The target is a recombinase family protein from Stappiaceae, possibly a single domain of it. Its binding site lies on helices between positions 120 and 193, where leucines, valines and isoleucines mix with polar and charged residues.

Target sequence: MEAETRTFAYTLVTDGREQAQERAALIRRDVDYLFQDWMVKPNKRRLQFERMKLHLQPGDTLIVWKLERLGLDDAEMLSFLEWLRSRQVTLKCLSQAGTLTDFIVKLRQSLCLADPLAGHDGHVLRHLCELETQAEKLAKDLQSLDTDAAATADSVKALAGDVRKHLGFIARQIRFGEYSSALGRIDEIVNDF

Starting minibinder, 63 residues: ERERERREREREIREVAREIKRMRDLLYELFKSGSGVSKKDIILAFKRFLKLQFKKLRLIIKR

Structure prediction before any mutation:
């Protein structure tokens, strides 16, 4: 009756030992086509990824452990996810909840491309960007204005760097709907001050 | 009901935003004062600026 849905799996392997459990999970899915690239050095060419894209057709399902295993930066990821949507390919992330459309919306918000009127997450992510920018600007301005307070400037710069790291985790948590975890992280950061 | 609660949260966010601006202005005044200001005071003011920013962020996430 209905044609069998084809399943594809992809992963970029950067450390085979650390990713063994993830790769085993992909293998247990018994997919129709398994594509793997091995990235020992920075390299723009992922031959199996490109071959996979040539084979994907409408109705196919692409399975990954998590979005990061596609090996794409955020802008490249948005382009690829939109390409999948345009070709009517379903995306399934084994370790992340969400549909292809959910991931596209959240990624656009992370890149500050979302219309502020489009949603709550867009507003949150914009404020994360503003916080990071203001903290870094203050640290930079102190460094350039105060010549006899190098230790103070170093301390402020270190605090801004710590904030930047935390904001990265918070942004990821917001993108994937982990609001309680994001709030908990904020409380811990404030208590450490 | 819930609309009143939302408007009160928006008001609170605006208040925190004003405090953030005041702290930023204070930080620049401390920067310009040079060696006349305790280095500890600059660090404490920067930490308070960050705490206010996270308070605002917390309110926005819950909105």
């Amino acid at each position: 009756m209905e044609a069998e849905t084809r399943t594809f799996a992809y992963t970029l392997v950067t450390d085979g030992r650390e990713q063994a459990q993830e790769r085993a999970a992909l293998i247990r899915r018994d997919v129709d086509y398994l594509f793997q690239d091995w990235m020992v050095k920075p390299n723009k060419r992922r031959l199996q990824f490109e071959r996979m894209k040539l084979h994907l057709q409408p109705g196919d399902t692409l399975i990954v452990w998590k979005l990061e295993r596609l090996g794409l930066d955020d802008a490249e990821m948005l382009s690829f996810l939109e390409w999948l949507r345009s070709r009517q390919v379903t995306l399934k992330c084994l370790s992340q909840a969400g549909t292809l459309t959910d991931f596209i919306v959240k990624l656009r918000q992370s890149l500050c491309l979302a219309d502020p009127l489009a949603g709550h997450d867009g507003h949150v992510l914009r404020h994360l960007c503003e916080l990071e920018t203001q903290a870094e600007k203050l640290a930079k301005d102190l460094q350039s204005l105060d010549t006899d307070a190098a230790a103070t400037a170093d301390s402020v710069k270190a605090l801004a760097g710590d904030v930047r790291k935390h904001l990265g985790f918070i942004a990821r948590q917001i993108r994937f709907g982990e609001y309680s975890s994001a709030l908990g992280r904020i409380d811990e950061i404030v208590n450490d001050f | 009901e819930r609309e009143r609660e939302r408007r009160e949260r928006e008001r609170e966010i605006r208040e925190v935003a004003r405090e953030i601006k005041r702290m930023r202005d204070l930080l620049y005044e401390l920067f310009k004062s040079g060696s006349g200001v305790s280095k500890k005071d600059i660090i404490l003011a920067f930490k308070r600026f960050l705490k206010l920013q996270f308070k605002k962020l917390r309110l926005i996430i819950k909105r």

All structures here were predicted, and every verdict on binding came from assessing the modelled interface rather than from experiment. Each mutant was built on, and compared with, the best design so far, called the template. Replacements always refer to the binder, which met the target through two helices.

The first mutant, p.Ile43Ser + p.Phe54Met + p.Arg63Asp, was predicted to be strongly deleterious. In the template, Phe54 of the second helix sat among target Leu131, Val163, Leu167, Ile186, Ile189, Val190 and Phe193. Ile43 touched target Thr152 and Ser155, while the terminal Arg63 made little contact. The mutant could not be placed reliably, but flexible methionine may have been a poor substitute for a broad ring.

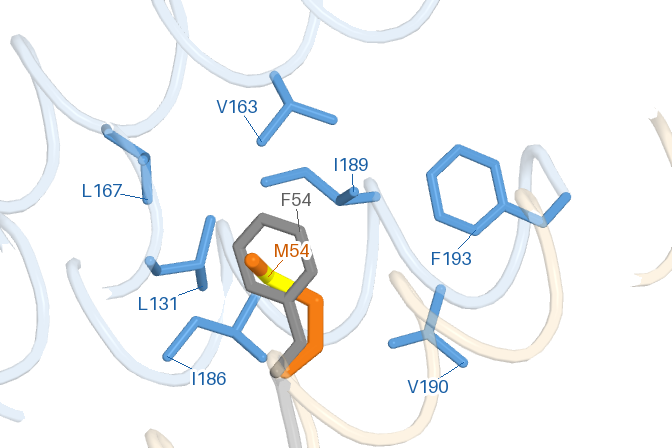
p.Phe54Met among target Leu131, Val163, Ile186 and Phe193, with the old side chain gray, the new one orange and target residues blue. Each close-up shows one of several predicted models, with close polar atoms joined by dashes; the text goes by what most predictions agree on, which may be fewer bonds.

p.Arg58Glu + p.Lys62Leu gave a predicted gain and became the template. Both positions, late in the second helix, kept touching target Leu183, a greasy neighbour that plausibly suited leucine better than lysine. However, Glu58 exchanged a salt bridge to target Asp187 for a nearby like charge, so the contacts did not fully explain the gain.

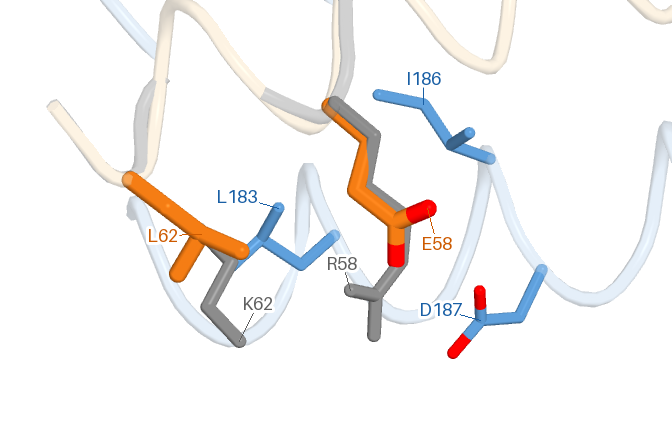
p.Arg58Glu and p.Lys62Leu beside target Leu183, Ile186 and Asp187.

p.Lys47Met + p.Ile61Val + p.Leu62Gln was expected to reduce affinity sharply, and its placement was uncertain. Lys47 had rested against target Leu159. Ile61 had nestled among target Val124, Ile174, Tyr179 and Leu183, with its backbone hydrogen-bonded to target His120. Shortening it while making position 62 polar may have weakened this hydrophobic cluster.

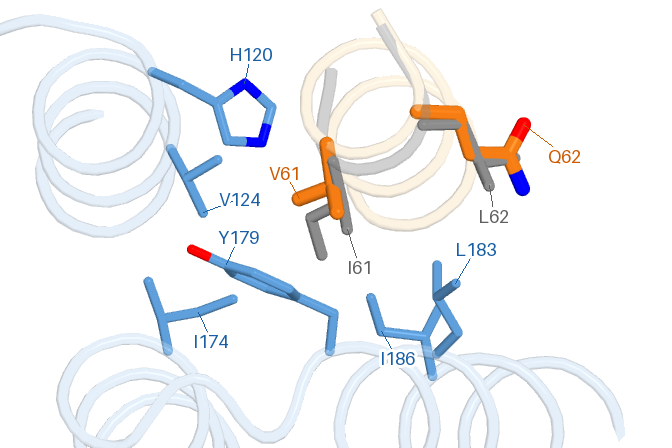
p.Ile61Val and p.Leu62Gln, laid onto the template's pose, near target Val124, Ile174 and Leu183.

For p.Lys39Ser + p.Phe49Tyr, the outcome was a predicted loss. Ser39, early in the second helix, stayed against target Thr152 and gained a hydrogen bond to target Asp148. Tyr49 still touched target Leu138, but neighbouring contacts shifted: binder Phe46 moved from target Ala135 toward Ala139 and Leu142, and binder Phe31 left target Leu138. The added hydroxyl may have unsettled this nonpolar patch.

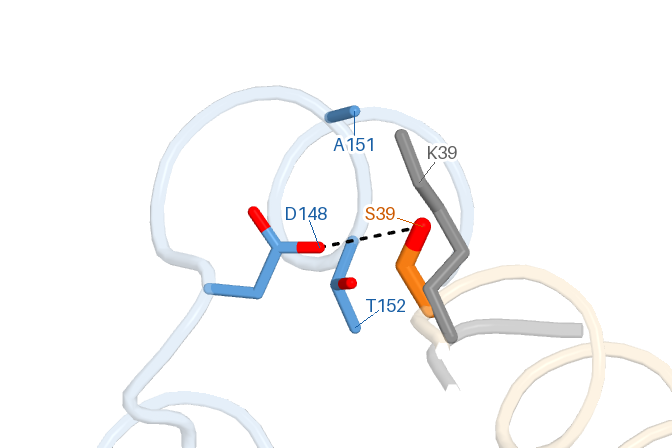
p.Lys39Ser beside target Asp148, Ala151 and Thr152.

p.Phe49Tyr + p.Lys51Pro was predicted to bind far more weakly and yielded no dependable complex. Lys51 had lain against target Val190 and Phe193. Proline cannot donate a backbone hydrogen bond, so it probably distorted the middle of the second helix.

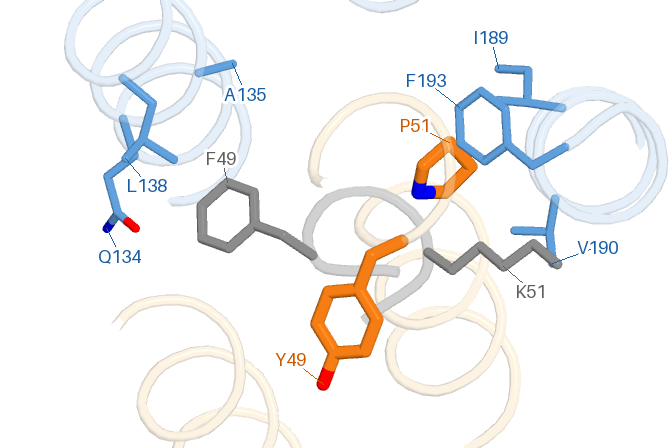
p.Lys51Pro and p.Phe49Tyr, laid onto the template's pose, near target Leu138, Val190 and Phe193.

p.Arg24Gln + p.Arg63Gly was predicted to be deleterious. Both arginines had only grazed the target, Arg24 of the first helix at Gln134 and Leu138, and Arg63 at His120 and His123. Their replacements touched even less, and binder Leu27 lost contact with target Leu138. These small changes offered only a partial explanation.

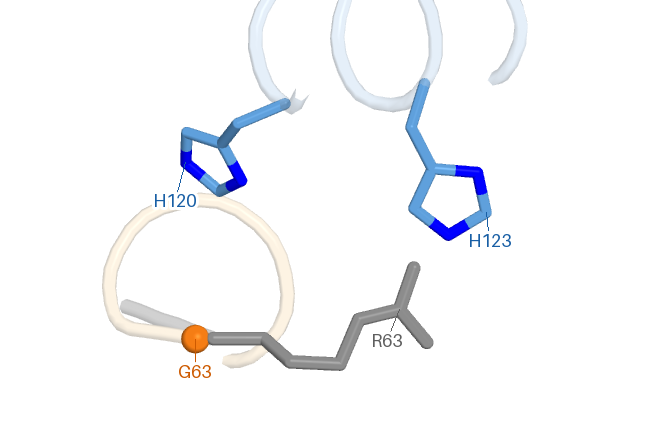
p.Arg63Gly near target His120 and His123.

A large predicted loss followed p.Leu30Ile + p.Gln53Leu + p.Glu58Tyr, with no trustworthy binding arrangement. Leu30 had lacked a consistent target partner, but Gln53 had touched target Leu131 and hydrogen-bonded to target Gln134. Leucine could not make that side-chain bond, and tyrosine added bulk near target Leu183. Either might have contributed.

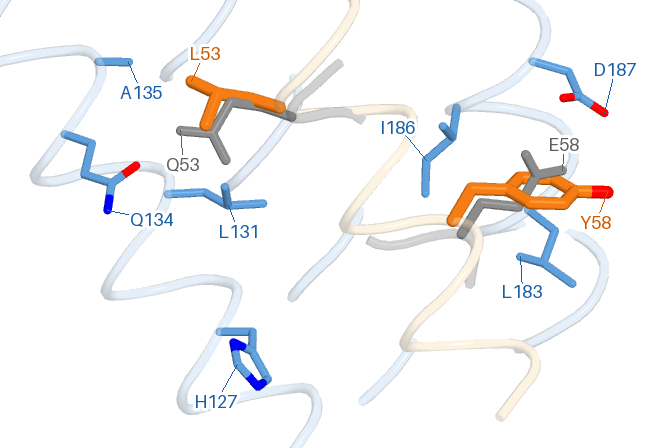
p.Glu58Tyr and p.Gln53Leu near target Leu131, Gln134, Leu183 and Asp187.

p.Leu50Ile + p.Ile61Trp + p.Arg63Phe was expected to reduce affinity greatly. Ile50 preserved the contacts with target Val163 and Phe193, and Phe63 found no stable partner. Trp61 kept the old contacts and also reached target Ala182 and Ile186. Yet binder Leu27 and Phe31 lost target Leu138, and binder Phe54 lost target Val190. The large ring may have displaced the binder, gaining local contact at a cost elsewhere.

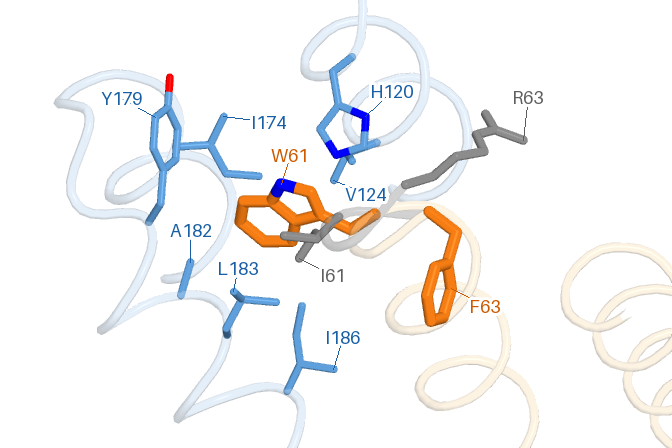
p.Ile61Trp and p.Arg63Phe, with target His120, Val124, Tyr179, Ala182 and Ile186.

p.Ile43Tyr + p.Lys51Leu + p.Phe54Leu was predicted to be highly deleterious, leaving the binder's position unresolved. Tyrosine enlarged a residue beside target Ser155, and Leu51 removed a charge near target Val190. Leu54, like methionine earlier, may have failed to fill the pocket that had held the phenyl ring.

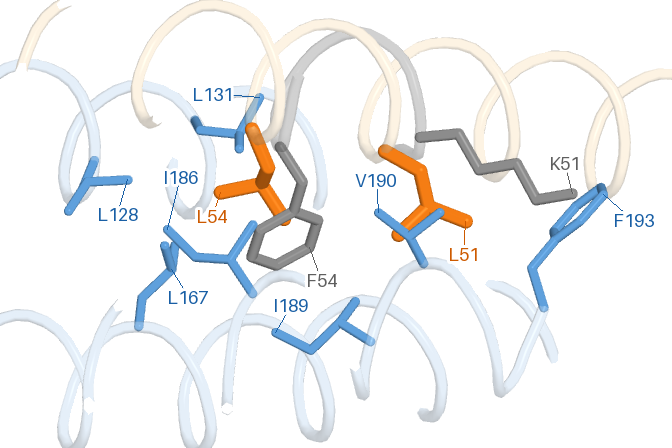
p.Phe54Leu and p.Lys51Leu near target Leu131, Ile186, Val190 and Phe193.

With p.Lys51Pro + p.Ile60Val + p.Ile61Ala, predicted binding fell steeply and no reliable complex emerged. Ile60 had touched target His123, Val124 and His127. Trimming both isoleucines probably removed useful nonpolar surface, although the proline alone might have been enough to disrupt the helix.

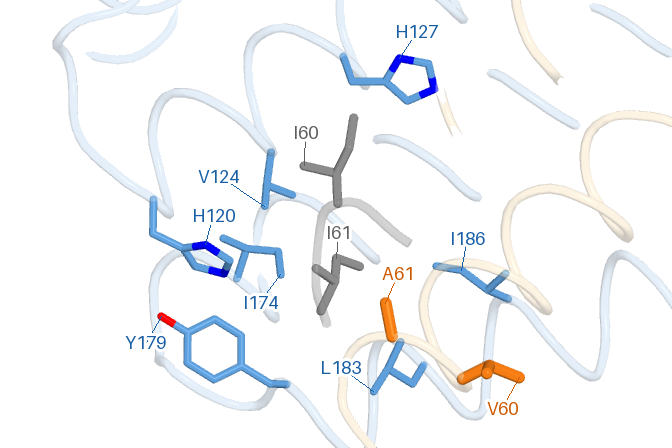
p.Ile61Ala and p.Ile60Val, laid onto the template's pose, near target Val124, His127 and Ile174.

p.Lys32Met + p.Leu57Arg also brought a large predicted loss and an uncertain placement. Lys32, in the first helix, had made no lasting target contact, whereas Leu57 had sat against target Leu128 and Ile186. Burying a charge there was the likelier cause.

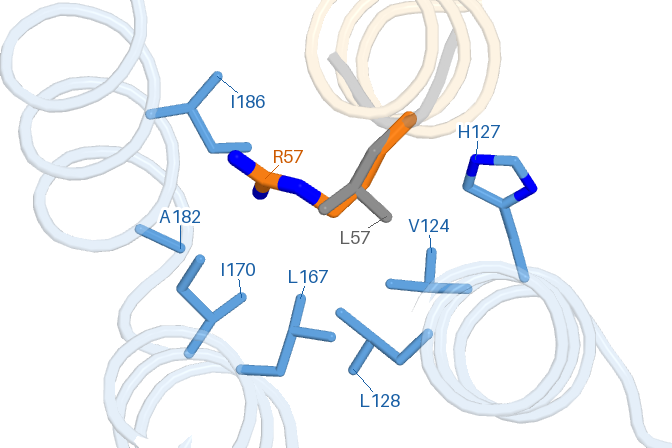
p.Leu57Arg, laid onto the template's pose, near target Leu128, Leu167 and Ile186.

p.Lys39Ser + p.Lys56Arg + p.Arg63Leu was predicted to bind more tightly and took over as the template. Lys56, in the second helix, had only brushed target His127 and Glu130, but Arg56 formed a salt bridge with that glutamate, plausibly helped by its longer reach. Ser39 retained target Thr152, and Leu63 lightly touched target His120. The bridge was the clearest change, though its effect was not isolated.

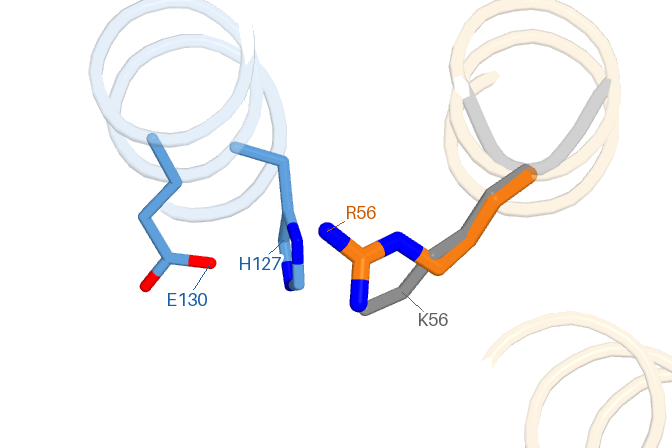
p.Lys56Arg beside target His127 and Glu130.

p.Asp41Glu + p.Phe49Tyr was expected to reduce affinity. Neither residue at position 41 engaged the target consistently. Tyr49 kept target Leu138, but binder Phe46 again lost target Ala135, and new contacts elsewhere apparently did not compensate. Every mutant carrying Tyr49 had fared worse, which suggested that its hydroxyl was unwelcome.

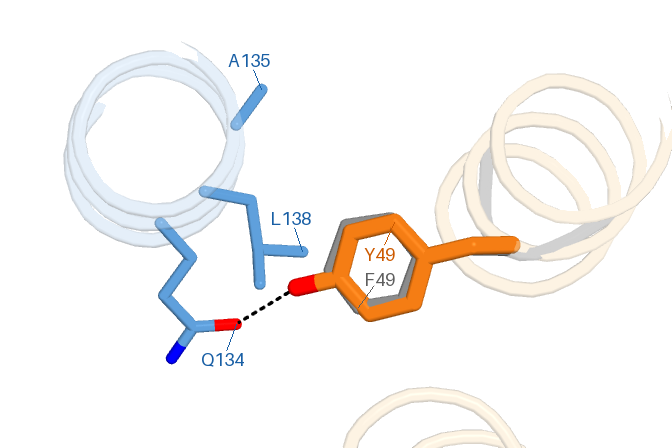
p.Phe49Tyr beside target Gln134, Ala135 and Leu138.

p.Phe31Trp + p.Ile60Leu produced a predicted loss. Trp31, in the first helix, retained target Leu142 and Leu145 but lost Leu138. Leu60 kept target His127 and gained a backbone hydrogen bond to His120, while giving up His123 and Val124. Both replacements were hydrophobic, so shape probably mattered.

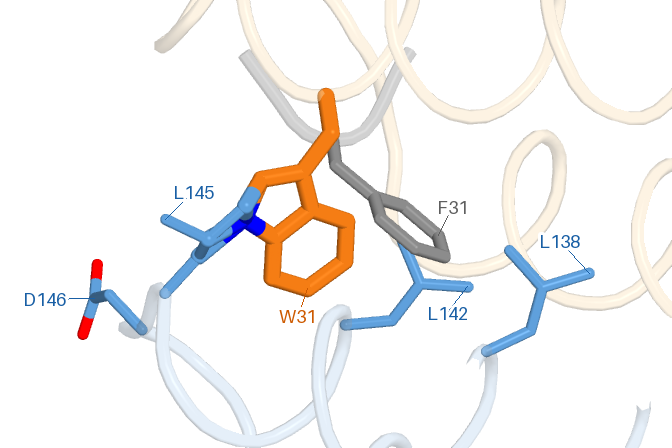
p.Phe31Trp near target Leu138, Leu142 and Leu145.

p.Tyr28Glu + p.Ile61Glu was predicted to be severely deleterious, with no credible docking. Tyr28, in the first helix, had touched target Leu138 and hydrogen-bonded to target Asp141. Glutamate there would probably repel the aspartate, while Glu61 would bring charge into a hydrophobic pocket.

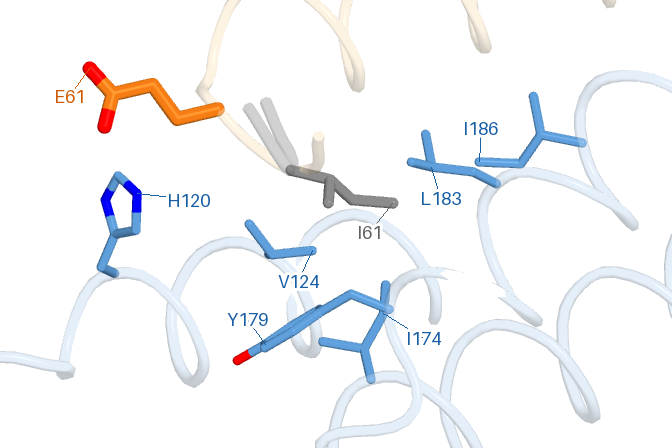
p.Ile61Glu near target Val124, Ile174 and Leu183.

p.Tyr28Asp + p.Phe46Leu + p.Phe49Leu was predicted to bind much more weakly and could not be positioned with confidence. Phe46 had spanned target Ala135, Leu138, Val156 and Leu159, and Phe49 had also touched Leu138. Removing three rings likely stripped this patch of cover, and Asp28 again put an acid near target Asp141.

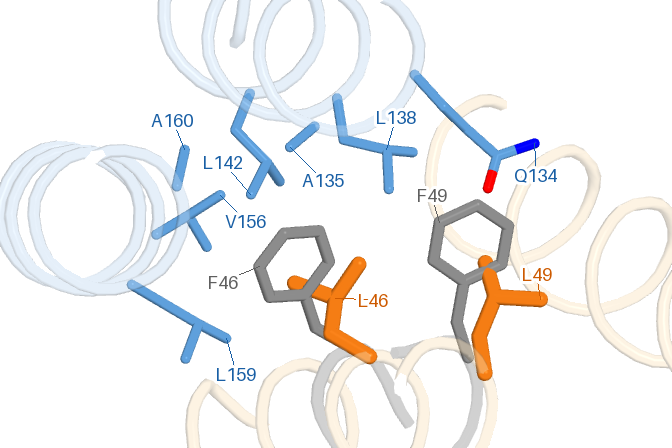
p.Phe46Leu and p.Phe49Leu near target Ala135, Leu138, Val156 and Leu159.

The best design carried p.Lys39Ser + p.Lys56Arg + p.Arg58Glu + p.Lys62Leu + p.Arg63Leu. It was predicted to bind far more tightly than the start, through a confidently modelled interface.

Final sequence: ERERERREREREIREVAREIKRMRDLLYELFKSGSGVSSKDIILAFKRFLKLQFKRLELIILL

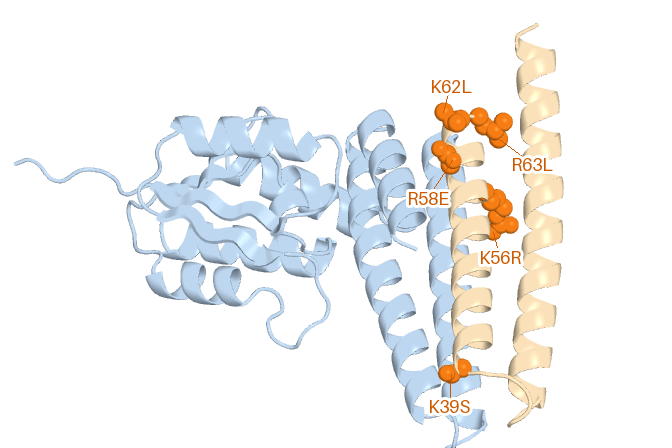
The final complex, with the target pale blue, the binder pale orange and the side chains that differ from the start as orange spheres.

Although no replacement was tested alone, the predictions favored keeping a closely fitted hydrophobic core. That meant binder Tyr28, Phe31, Phe46 and Phe49 around target Leu138, Phe54 in the central pocket, Leu57 against target Leu128 and Ile186, and isoleucines at 60 and 61 beside target Val124. At the edges, they favored designs with Leu62 against target Leu183 and Arg56 paired with target Glu130, along with the hydrogen bonds from binder Tyr28 and Gln53. They disfavored proline within the second helix, charge at 57 or 61, an acid at 28, a hydroxyl at 49, and shrinking or enlarging the core side chains.